An exposed leucine on a β-strand was the landmark of this site on the target, a DUF559 domain-containing protein from Hyphomicrobiales. Beside that strand lay helices carrying threonines and acidic side chains.

Target sequence: MERFKARARSLRASQTNAEAKLWQALRNRRLARWKFRRQHPIDRYVVDFVTLDGKLTVEVDGATHSTSSELKRDEARTKVLEACGFLVVRVTNTDVYENLEGVLETIETSLRFE

Starting nanobody (VHH): QWQLVESGGGLVQAGGSLRLSCTASGRSLSRFAVGWYRQTAGNEREWVAYIDPDDSPNYADSVKGRFTISRDNAKNTVYLQMNSLKPEDTAVYYCAALFFLKGSSNGRIVIISWGQGTPVTVSS

Predicted starting complex, target first:
Amino acid sequence: MERFKARARSLRASQTNAEAKLWQALRNRRLARWKFRRQHPIDRYVVDFVTLDGKLTVEVDGATHSTSSELKRDEARTKVLEACGFLVVRVTNTDVYENLEGVLETIETSLRFE
Amino acid sequence: QWQLVESGGGLVQAGGSLRLSCTASGRSLSRFAVGWYRQTAGNEREWVAYIDPDDSPNYADSVKGRFTISRDNAKNTVYLQMNSLKPEDTAVYYCAALFFLKGSSNGRIVIISWGQGTPVTVSS
Repeated sequence: MERFKARARSLRASQTNAEAKLWQALRNRRLARWKFRRQHPIDRYVVDFVTLDGKLTVEVDGATHSTSSELKRDEARTKVLEACGFLVVRVTNTDVYENLEGVLETIETSLRFE
Repeated sequence: QWQLVESGGGLVQAGGSLRLSCTASGRSLSRFAVGWYRQTAGNEREWVAYIDPDDSPNYADSVKGRFTISRDNAKNTVYLQMNSLKPEDTAVYYCAALFFLKGSSNGRIVIISWGQGTPVTVSS
């Protein structure tokens, strides 16, 4: 019991750290003055980050790369979010830790559609 | 609604040609790199070609000289002209809007969106 509980806390803590790092860069309109929100509900999902005015969500996944199985698992979620009008940018914990600048540029460029 | 839609697939004899189209709605493709990938049953999607926002094309070795990727931003569409088709080109072809993460030494790609796929069958 304690072994499983400690593992669950460790997994959540690791993902929370990457999300916290990204949030520090997005909060207070720091990325090109866009207003981002954390843990925001859209339809049946709670997204990691969203800008409502920019119609863009950002998901920070625990996976370290994009594989065929990872893409299939996320497809239904992405389709629902796209149907609600949102573009979905999905990055990994490693992307955030090792290349935050690239992640932020990708998000900012995605917001310049219009 | 943001959406990518492929068209132009079908059945063709070896040596023939097909032109695939990938059209976006809801948002402009002009700021994305756009790639074509293909997939056979039981395998991962294989990169075929991409065109970056400045219209620079890039091709996998297996299709160089036979396939041409191009972009028409006025139509919000990317094309894949496939000539001299071979039976091994048989696959479901997908377009993808993507970015290359800046500063990545490993060329890390972020796939933003996939189309639904268009099947291509090349008969001998």

All structures and effects here were computed, not measured, with each effect judged by comparing how the predicted interfaces scored. Numbering runs sequentially along each chain and follows no antibody scheme.

At the start, binder Trp2, Arg27 and Ile112 gathered around that leucine, target Leu87. In CDR3, Phe99 lay against the target's last helix, while Lys102 and Arg108 formed salt bridges with target Glu105 and Asp95, respectively.

## Positions 108 and 112

The first variant combined Arg108→Thr and Ile112→Gln, and scored far below the start. Arg108 had paired with target Asp95, and Ile112 had covered target Leu87 and Val89. With a charge and a hydrophobic side chain removed together, the binder could not be placed reliably, and neither change could be singled out.

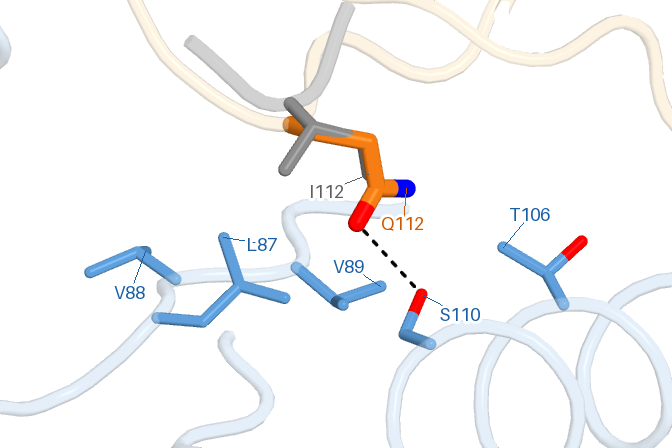
Ile112→Gln, with the old side chain in gray, the new one in orange, and target residues including Leu87 and Val89 in blue. Only one of the repeated predictions is pictured each time, with dashes for its possible hydrogen bonds; the description keeps to bonds found in a majority of the models.

## Tyrosine at 102

Lys102→Tyr weakened predicted binding. The lysine had made a backbone hydrogen bond to target Asn99 as well as its salt bridge to target Glu105. The variant's position was uncertain, but a bulky, neutral ring may have fitted poorly against this helix.

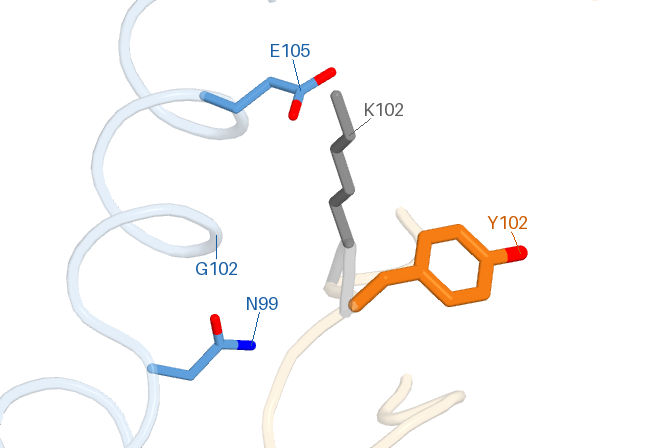
Lys102→Tyr, laid onto the earlier pose beside target Asn99, Gly102 and Glu105.

## Arginine at 104

Ser104→Arg, in CDR3, left predicted binding about the same. Serine only grazed target Asn99, and arginine merely brushed that residue and its neighbour Glu98 without forming a salt bridge. The starting design remained the current lead.

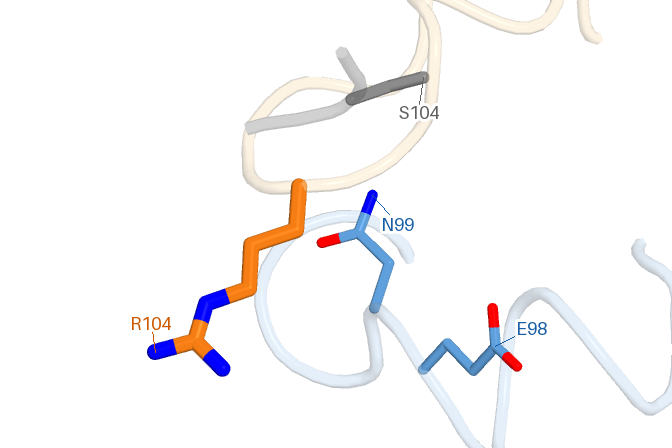
Ser104→Arg near target Glu98 and Asn99.

## Positions 28 and 103

Ser28→Met in CDR1 with Gly103→Leu in CDR3 was expected to hurt badly. The original residues had only skimmed target Phe113 and Asn99, respectively, so their contacts explained little, and the variant had no dependable pose. Either larger side chain might have crowded the interface, or CDR3 might have needed glycine's flexibility.

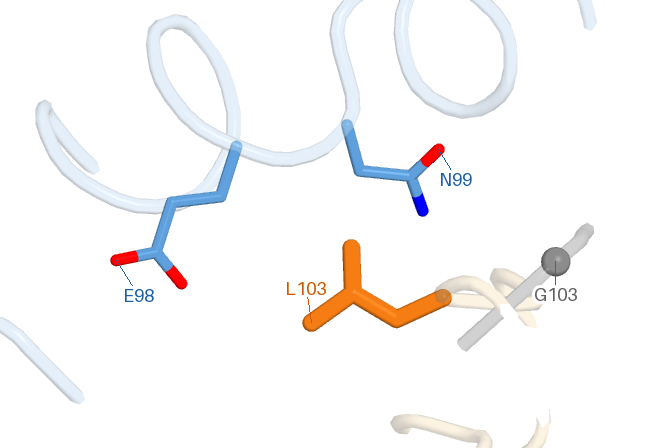
Gly103→Leu, superposed on the earlier pose near target Glu98 and Asn99.

## Positions 55 and 102

Asp55→Gly with Lys102→Pro strengthened predicted binding and became the current lead. Position 55, in CDR2, had no lasting target contact in either form. Proline gave up the salt bridge but kept the backbone hydrogen bond to target Asn99 and rested against target Gly102 and Glu105. Among other shifts, binder Leu101 reached target Val103. The gain could have come from either change.

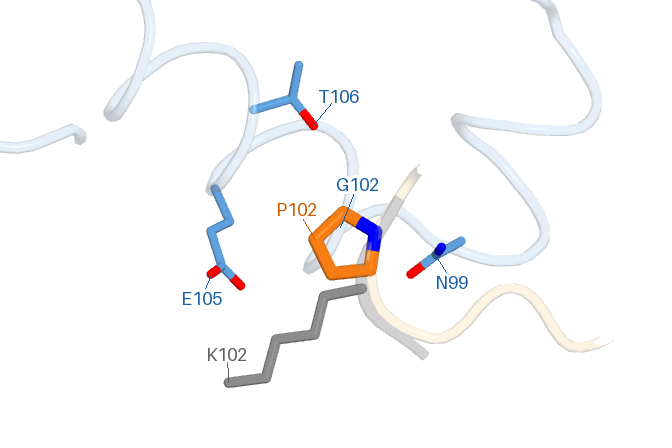
Lys102→Pro beside target Asn99, Gly102, Glu105 and Thr106.

## Isoleucine at 101

Leu101→Ile scored below the current lead. This CDR3 leucine had nestled among target Asp95, Asn99, Gly102 and Val103, of which isoleucine retained only Gly102. The two side chains are equal in size, so branching nearer the backbone probably made a poorer match to this patch.

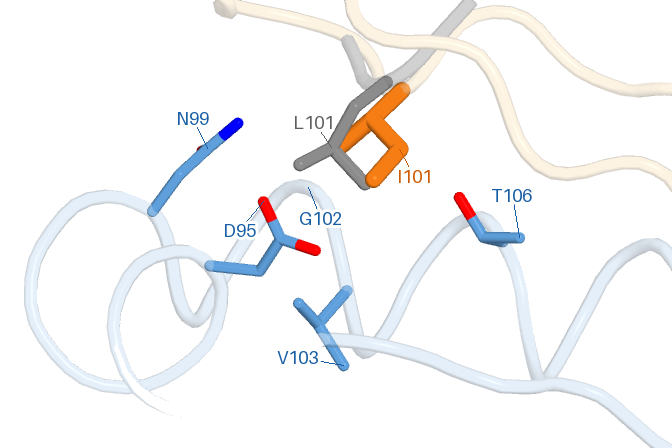
Leu101→Ile among target Asp95, Asn99, Gly102 and Val103.

## Threonine at 57

Pro57→Thr made no appreciable difference to predicted binding and was not kept. Neither residue at this CDR2 position engaged the target consistently. A salt bridge appeared between binder Arg31 and target Glu114, with no evident benefit.

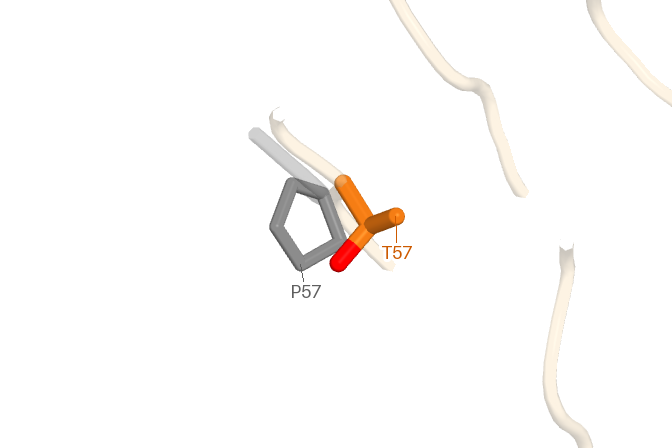
Pro57→Thr, with no target residue close enough to draw.

## Isoleucine at 99

Phe99→Ile was expected to help, and was carried forward. The ring had lain across target Thr106, Thr109 and Ser110, whereas isoleucine kept only the threonines and binder Phe32 took up the serine. Binder Trp2 also regained target Glu82, although binder Ile112 lost target Val89. A smaller hydrophobic side chain may have let the surrounding loops settle better.

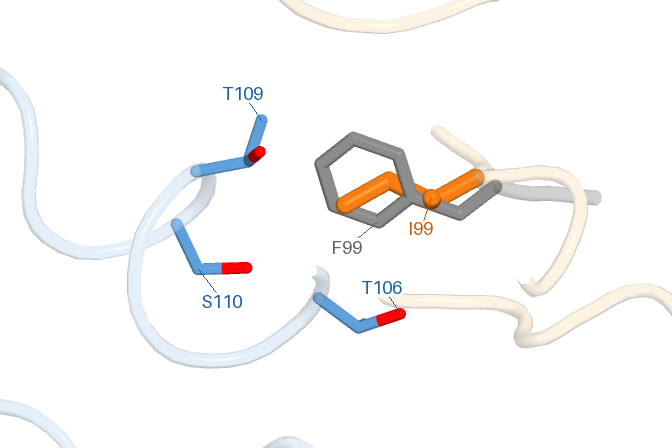
Phe99→Ile against target Thr106, Thr109 and Ser110.

## Positions 31 and 108

With Arg31→His and Arg108→Asn, predicted binding was far weaker. Arg31, in CDR1, had hydrogen-bonded to the backbone of target Glu114 while lying against the like-charged target Arg112, and Arg108 had paired with target Asp95. No convincing complex emerged. Both variants lacking Arg108 had now fared very poorly, which suggested that its salt bridge mattered, though each carried a second change.

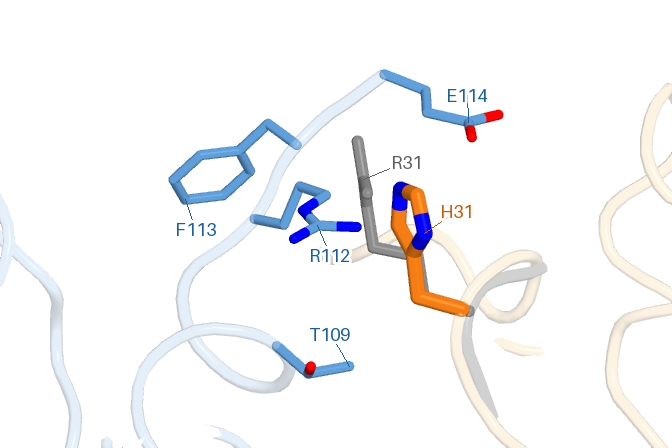
Arg31→His near target Thr109, Arg112, Phe113 and Glu114.

## Positions 30 and 106

Ser30→Arg in CDR1 with Asn106→Gly in CDR3 scored far below the current lead. Serine's hydrogen bond to the backbone of target Glu114 gave way to a glancing contact, and binder Phe32 and Ile99 lost target Ser110 and Thr109, respectively. Position 106 held no steady contact before or after. The lost bond, a looser CDR3, or both could have been responsible.

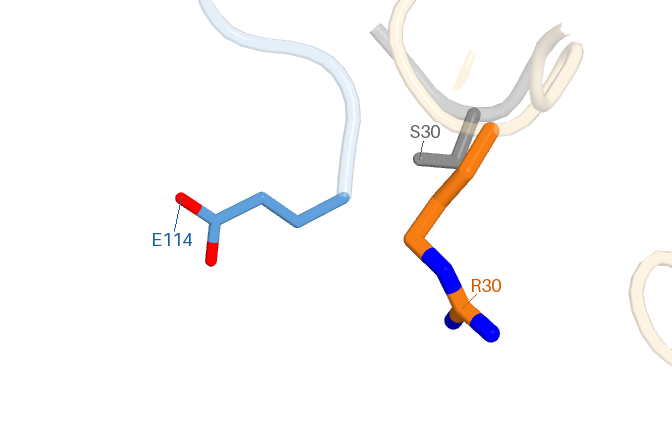
Ser30→Arg beside target Glu114.

## Glycine at 27

Arg27→Gly scored level with the current lead and was not adopted. This CDR1 arginine had hydrogen-bonded to the backbones of target Gly54, Lys55 and Ser110 and leaned on target Leu87 and Phe113. Glycine did none of this, although binder Val110 picked up target Thr106. The contacts did not explain why the loss cost so little.

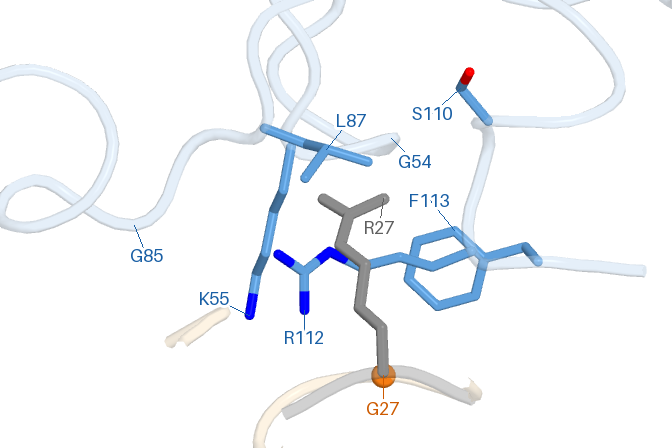
Arg27→Gly near target Gly54, Lys55, Leu87, Ser110 and Phe113.

## Glutamine at 112

Ile112→Gln, now made alone, gave stronger predicted binding and became the current lead. Isoleucine had rested on target Leu87, while glutamine only brushed target Thr78 and Glu82. The benefit probably arose elsewhere: binder Phe32 moved onto target Leu87, and binder Val110 gained a backbone-to-backbone hydrogen bond with target Arg90 and contact with target Val91. This cast suspicion on Arg108→Thr in the first variant, although the background had since changed.

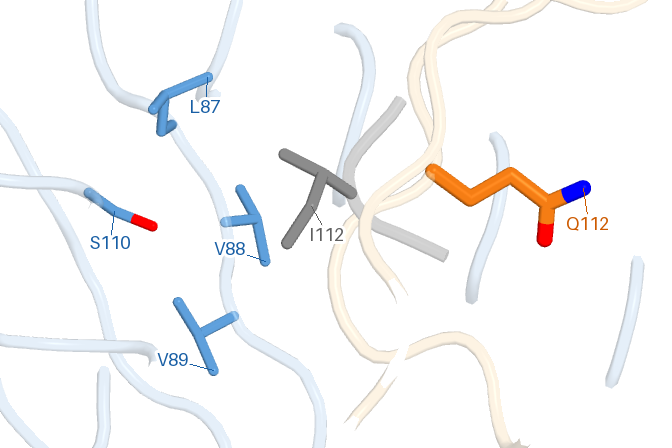
Ile112→Gln beside target Leu87, Val88, Val89 and Ser110.

## Lysine at 102

Pro102→Lys, restoring the starting residue, scored above the current lead and replaced it. Lysine kept proline's contacts and added packing and a hydrogen bond with target Thr106, although its earlier salt bridge did not return. Binder Arg27 gained a salt bridge with target Glu114, and binder Val110 settled against target Val89 and Arg90. The gain in the earlier proline variant may therefore have come from Asp55→Gly, or the preference at 102 may have shifted with the interface.

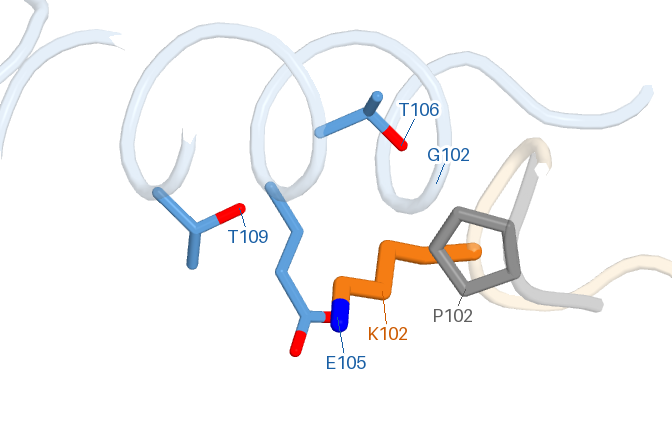
Pro102→Lys against target Gly102, Glu105, Thr106 and Thr109.

## Arginine at 102

Lys102→Arg made predicted binding much weaker. Lysine had fitted along target Gly102, Glu105 and Thr106, but with arginine the binder could not be docked with any certainty. Positive charge alone was evidently insufficient. Since tyrosine had also fared poorly and proline had been tolerated, the site may have had little room for a broad, flat group.

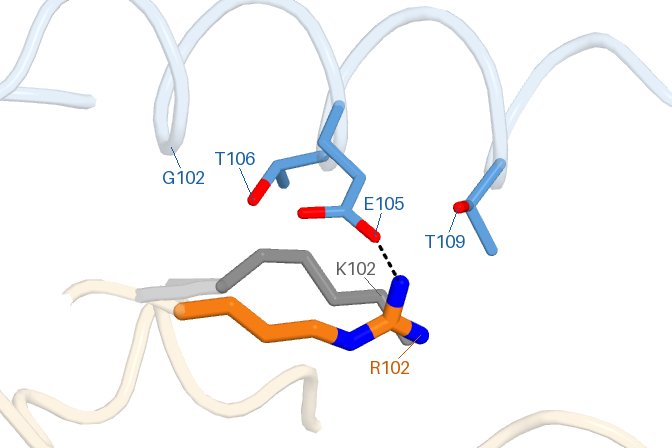
Lys102→Arg beside target Gly102, Glu105, Thr106 and Thr109.

## Glycine at 27 again

Arg27→Gly, repeated on the current lead, was now expected to hurt. It removed hydrogen bonds to the backbones of target Lys55 and Gly85, contact with target Leu87, and the salt bridge to target Glu114. Binder Ile111 also left target Leu87, and binder Trp2 lost its backbone bond with target Glu82. The arginine had apparently become more useful as the interface rearranged.

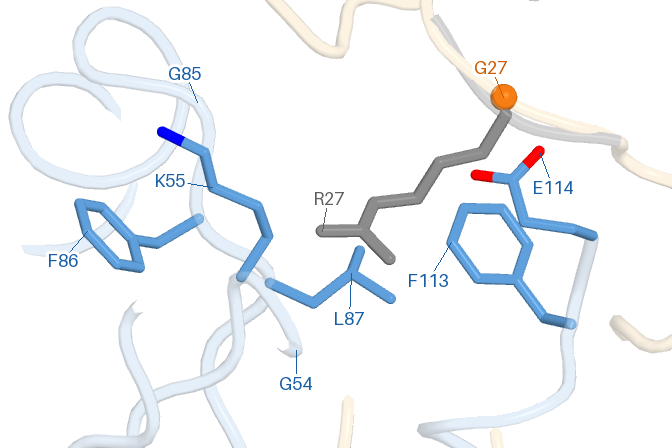
Arg27→Gly near target Lys55, Gly85, Leu87 and Glu114.

## Glutamine at 27

Predicted binding was weaker with Arg27→Gln. Glutamine still reached target Leu87 but made neither the hydrogen bonds nor the salt bridge, and binder Ile111 again lost that leucine. This suggested that the position needed arginine's charged, hydrogen-bonding tip as well as its stem.

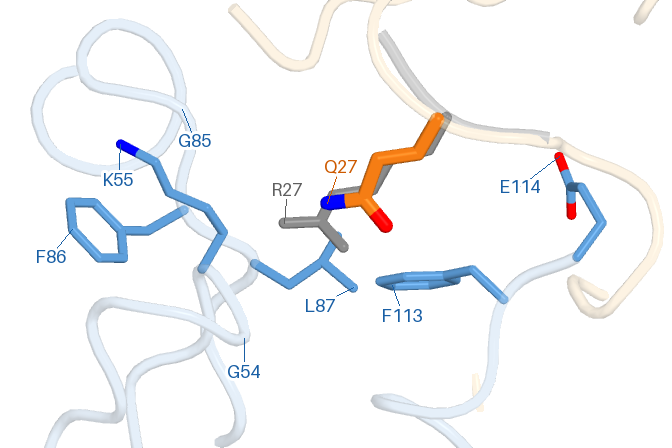
Arg27→Gln near target Lys55, Gly85, Leu87 and Glu114.

## Phenylalanine at 111

Ile111→Phe, in CDR3, scored below the current lead. Isoleucine had spanned target Leu87 and Val89, whereas the ring touched only the leucine. Binder Trp2 lost its hold on target Glu82 and Leu87, so the extra bulk probably displaced a neighbour on this shared patch.

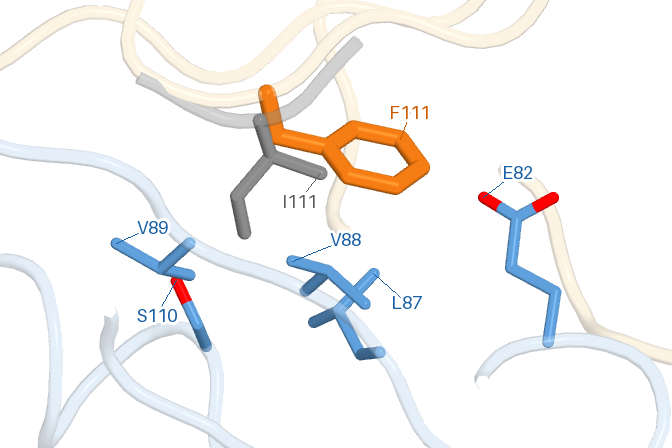
Ile111→Phe beside target Glu82, Leu87 and Val89.

## Threonine at 104

Ser104→Thr left predicted binding essentially unchanged and was not kept. Both residues made only fleeting contact with target Asn99. As with arginine earlier, this position at the rim seemed indifferent to the substitution.

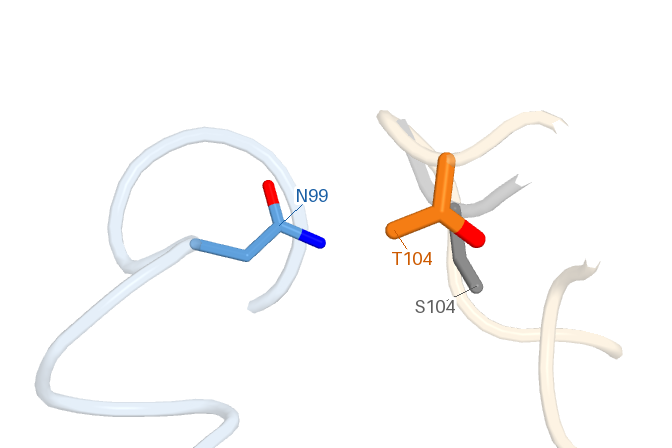
Ser104→Thr near target Asn99.

## The best design and what the predictions favored

The best design was the variant that restored Lys102. It scored far above the start, had a confidently predicted interface, and carried Asp55→Gly, Phe99→Ile and Ile112→Gln.

Final sequence: QWQLVESGGGLVQAGGSLRLSCTASGRSLSRFAVGWYRQTAGNEREWVAYIDPDGSPNYADSVKGRFTISRDNAKNTVYLQMNSLKPEDTAVYYCAALIFLKGSSNGRIVIQSWGQGTPVTVSS

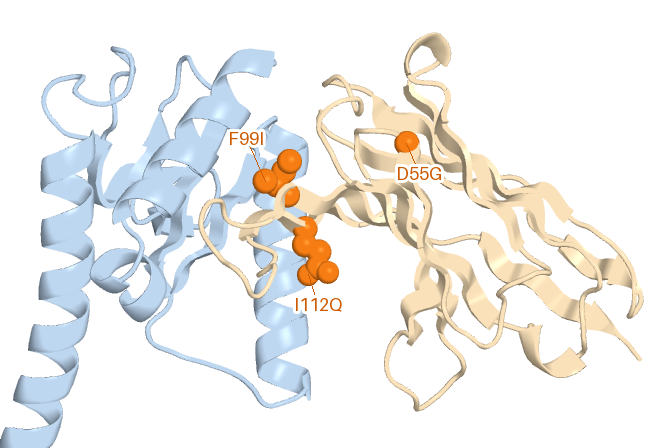
The final complex, with the target in pale blue, the binder in pale orange and side chains that differ from the start as orange spheres.

The predictions favored a binder that covered the target's exposed strand with closely fitted side chains. Binder Trp2, Phe32 and Ile111 surrounded target Leu87, while binder Val110 lay along target Val89 to Val91 and paired with the backbone. Polar contacts ringed this core: binder Arg27 with target Glu114, binder Arg108 with target Asp95, binder Ser113 with target Glu82, and the binder's framework Arg45 and Trp114 with target Glu75 and Lys79. Of these polar positions, only 27 was tested alone.

Along the target's last helix, the preferred binder residues were isoleucine over phenylalanine at 99, leucine at 101 and lysine at 102. Glutamine was favored at binder position 112 despite little direct contact, and positions 57 and 104 tolerated what was tried. The predictions argued against β-branching at 101, tyrosine or arginine at 102, a phenyl ring at 111, and removing Arg27 from the final interface. Less certainly, since these were changed only in pairs, they favored keeping binder Arg108 and leaving Ser28, Ser30, Gly103 and Asn106 as they were.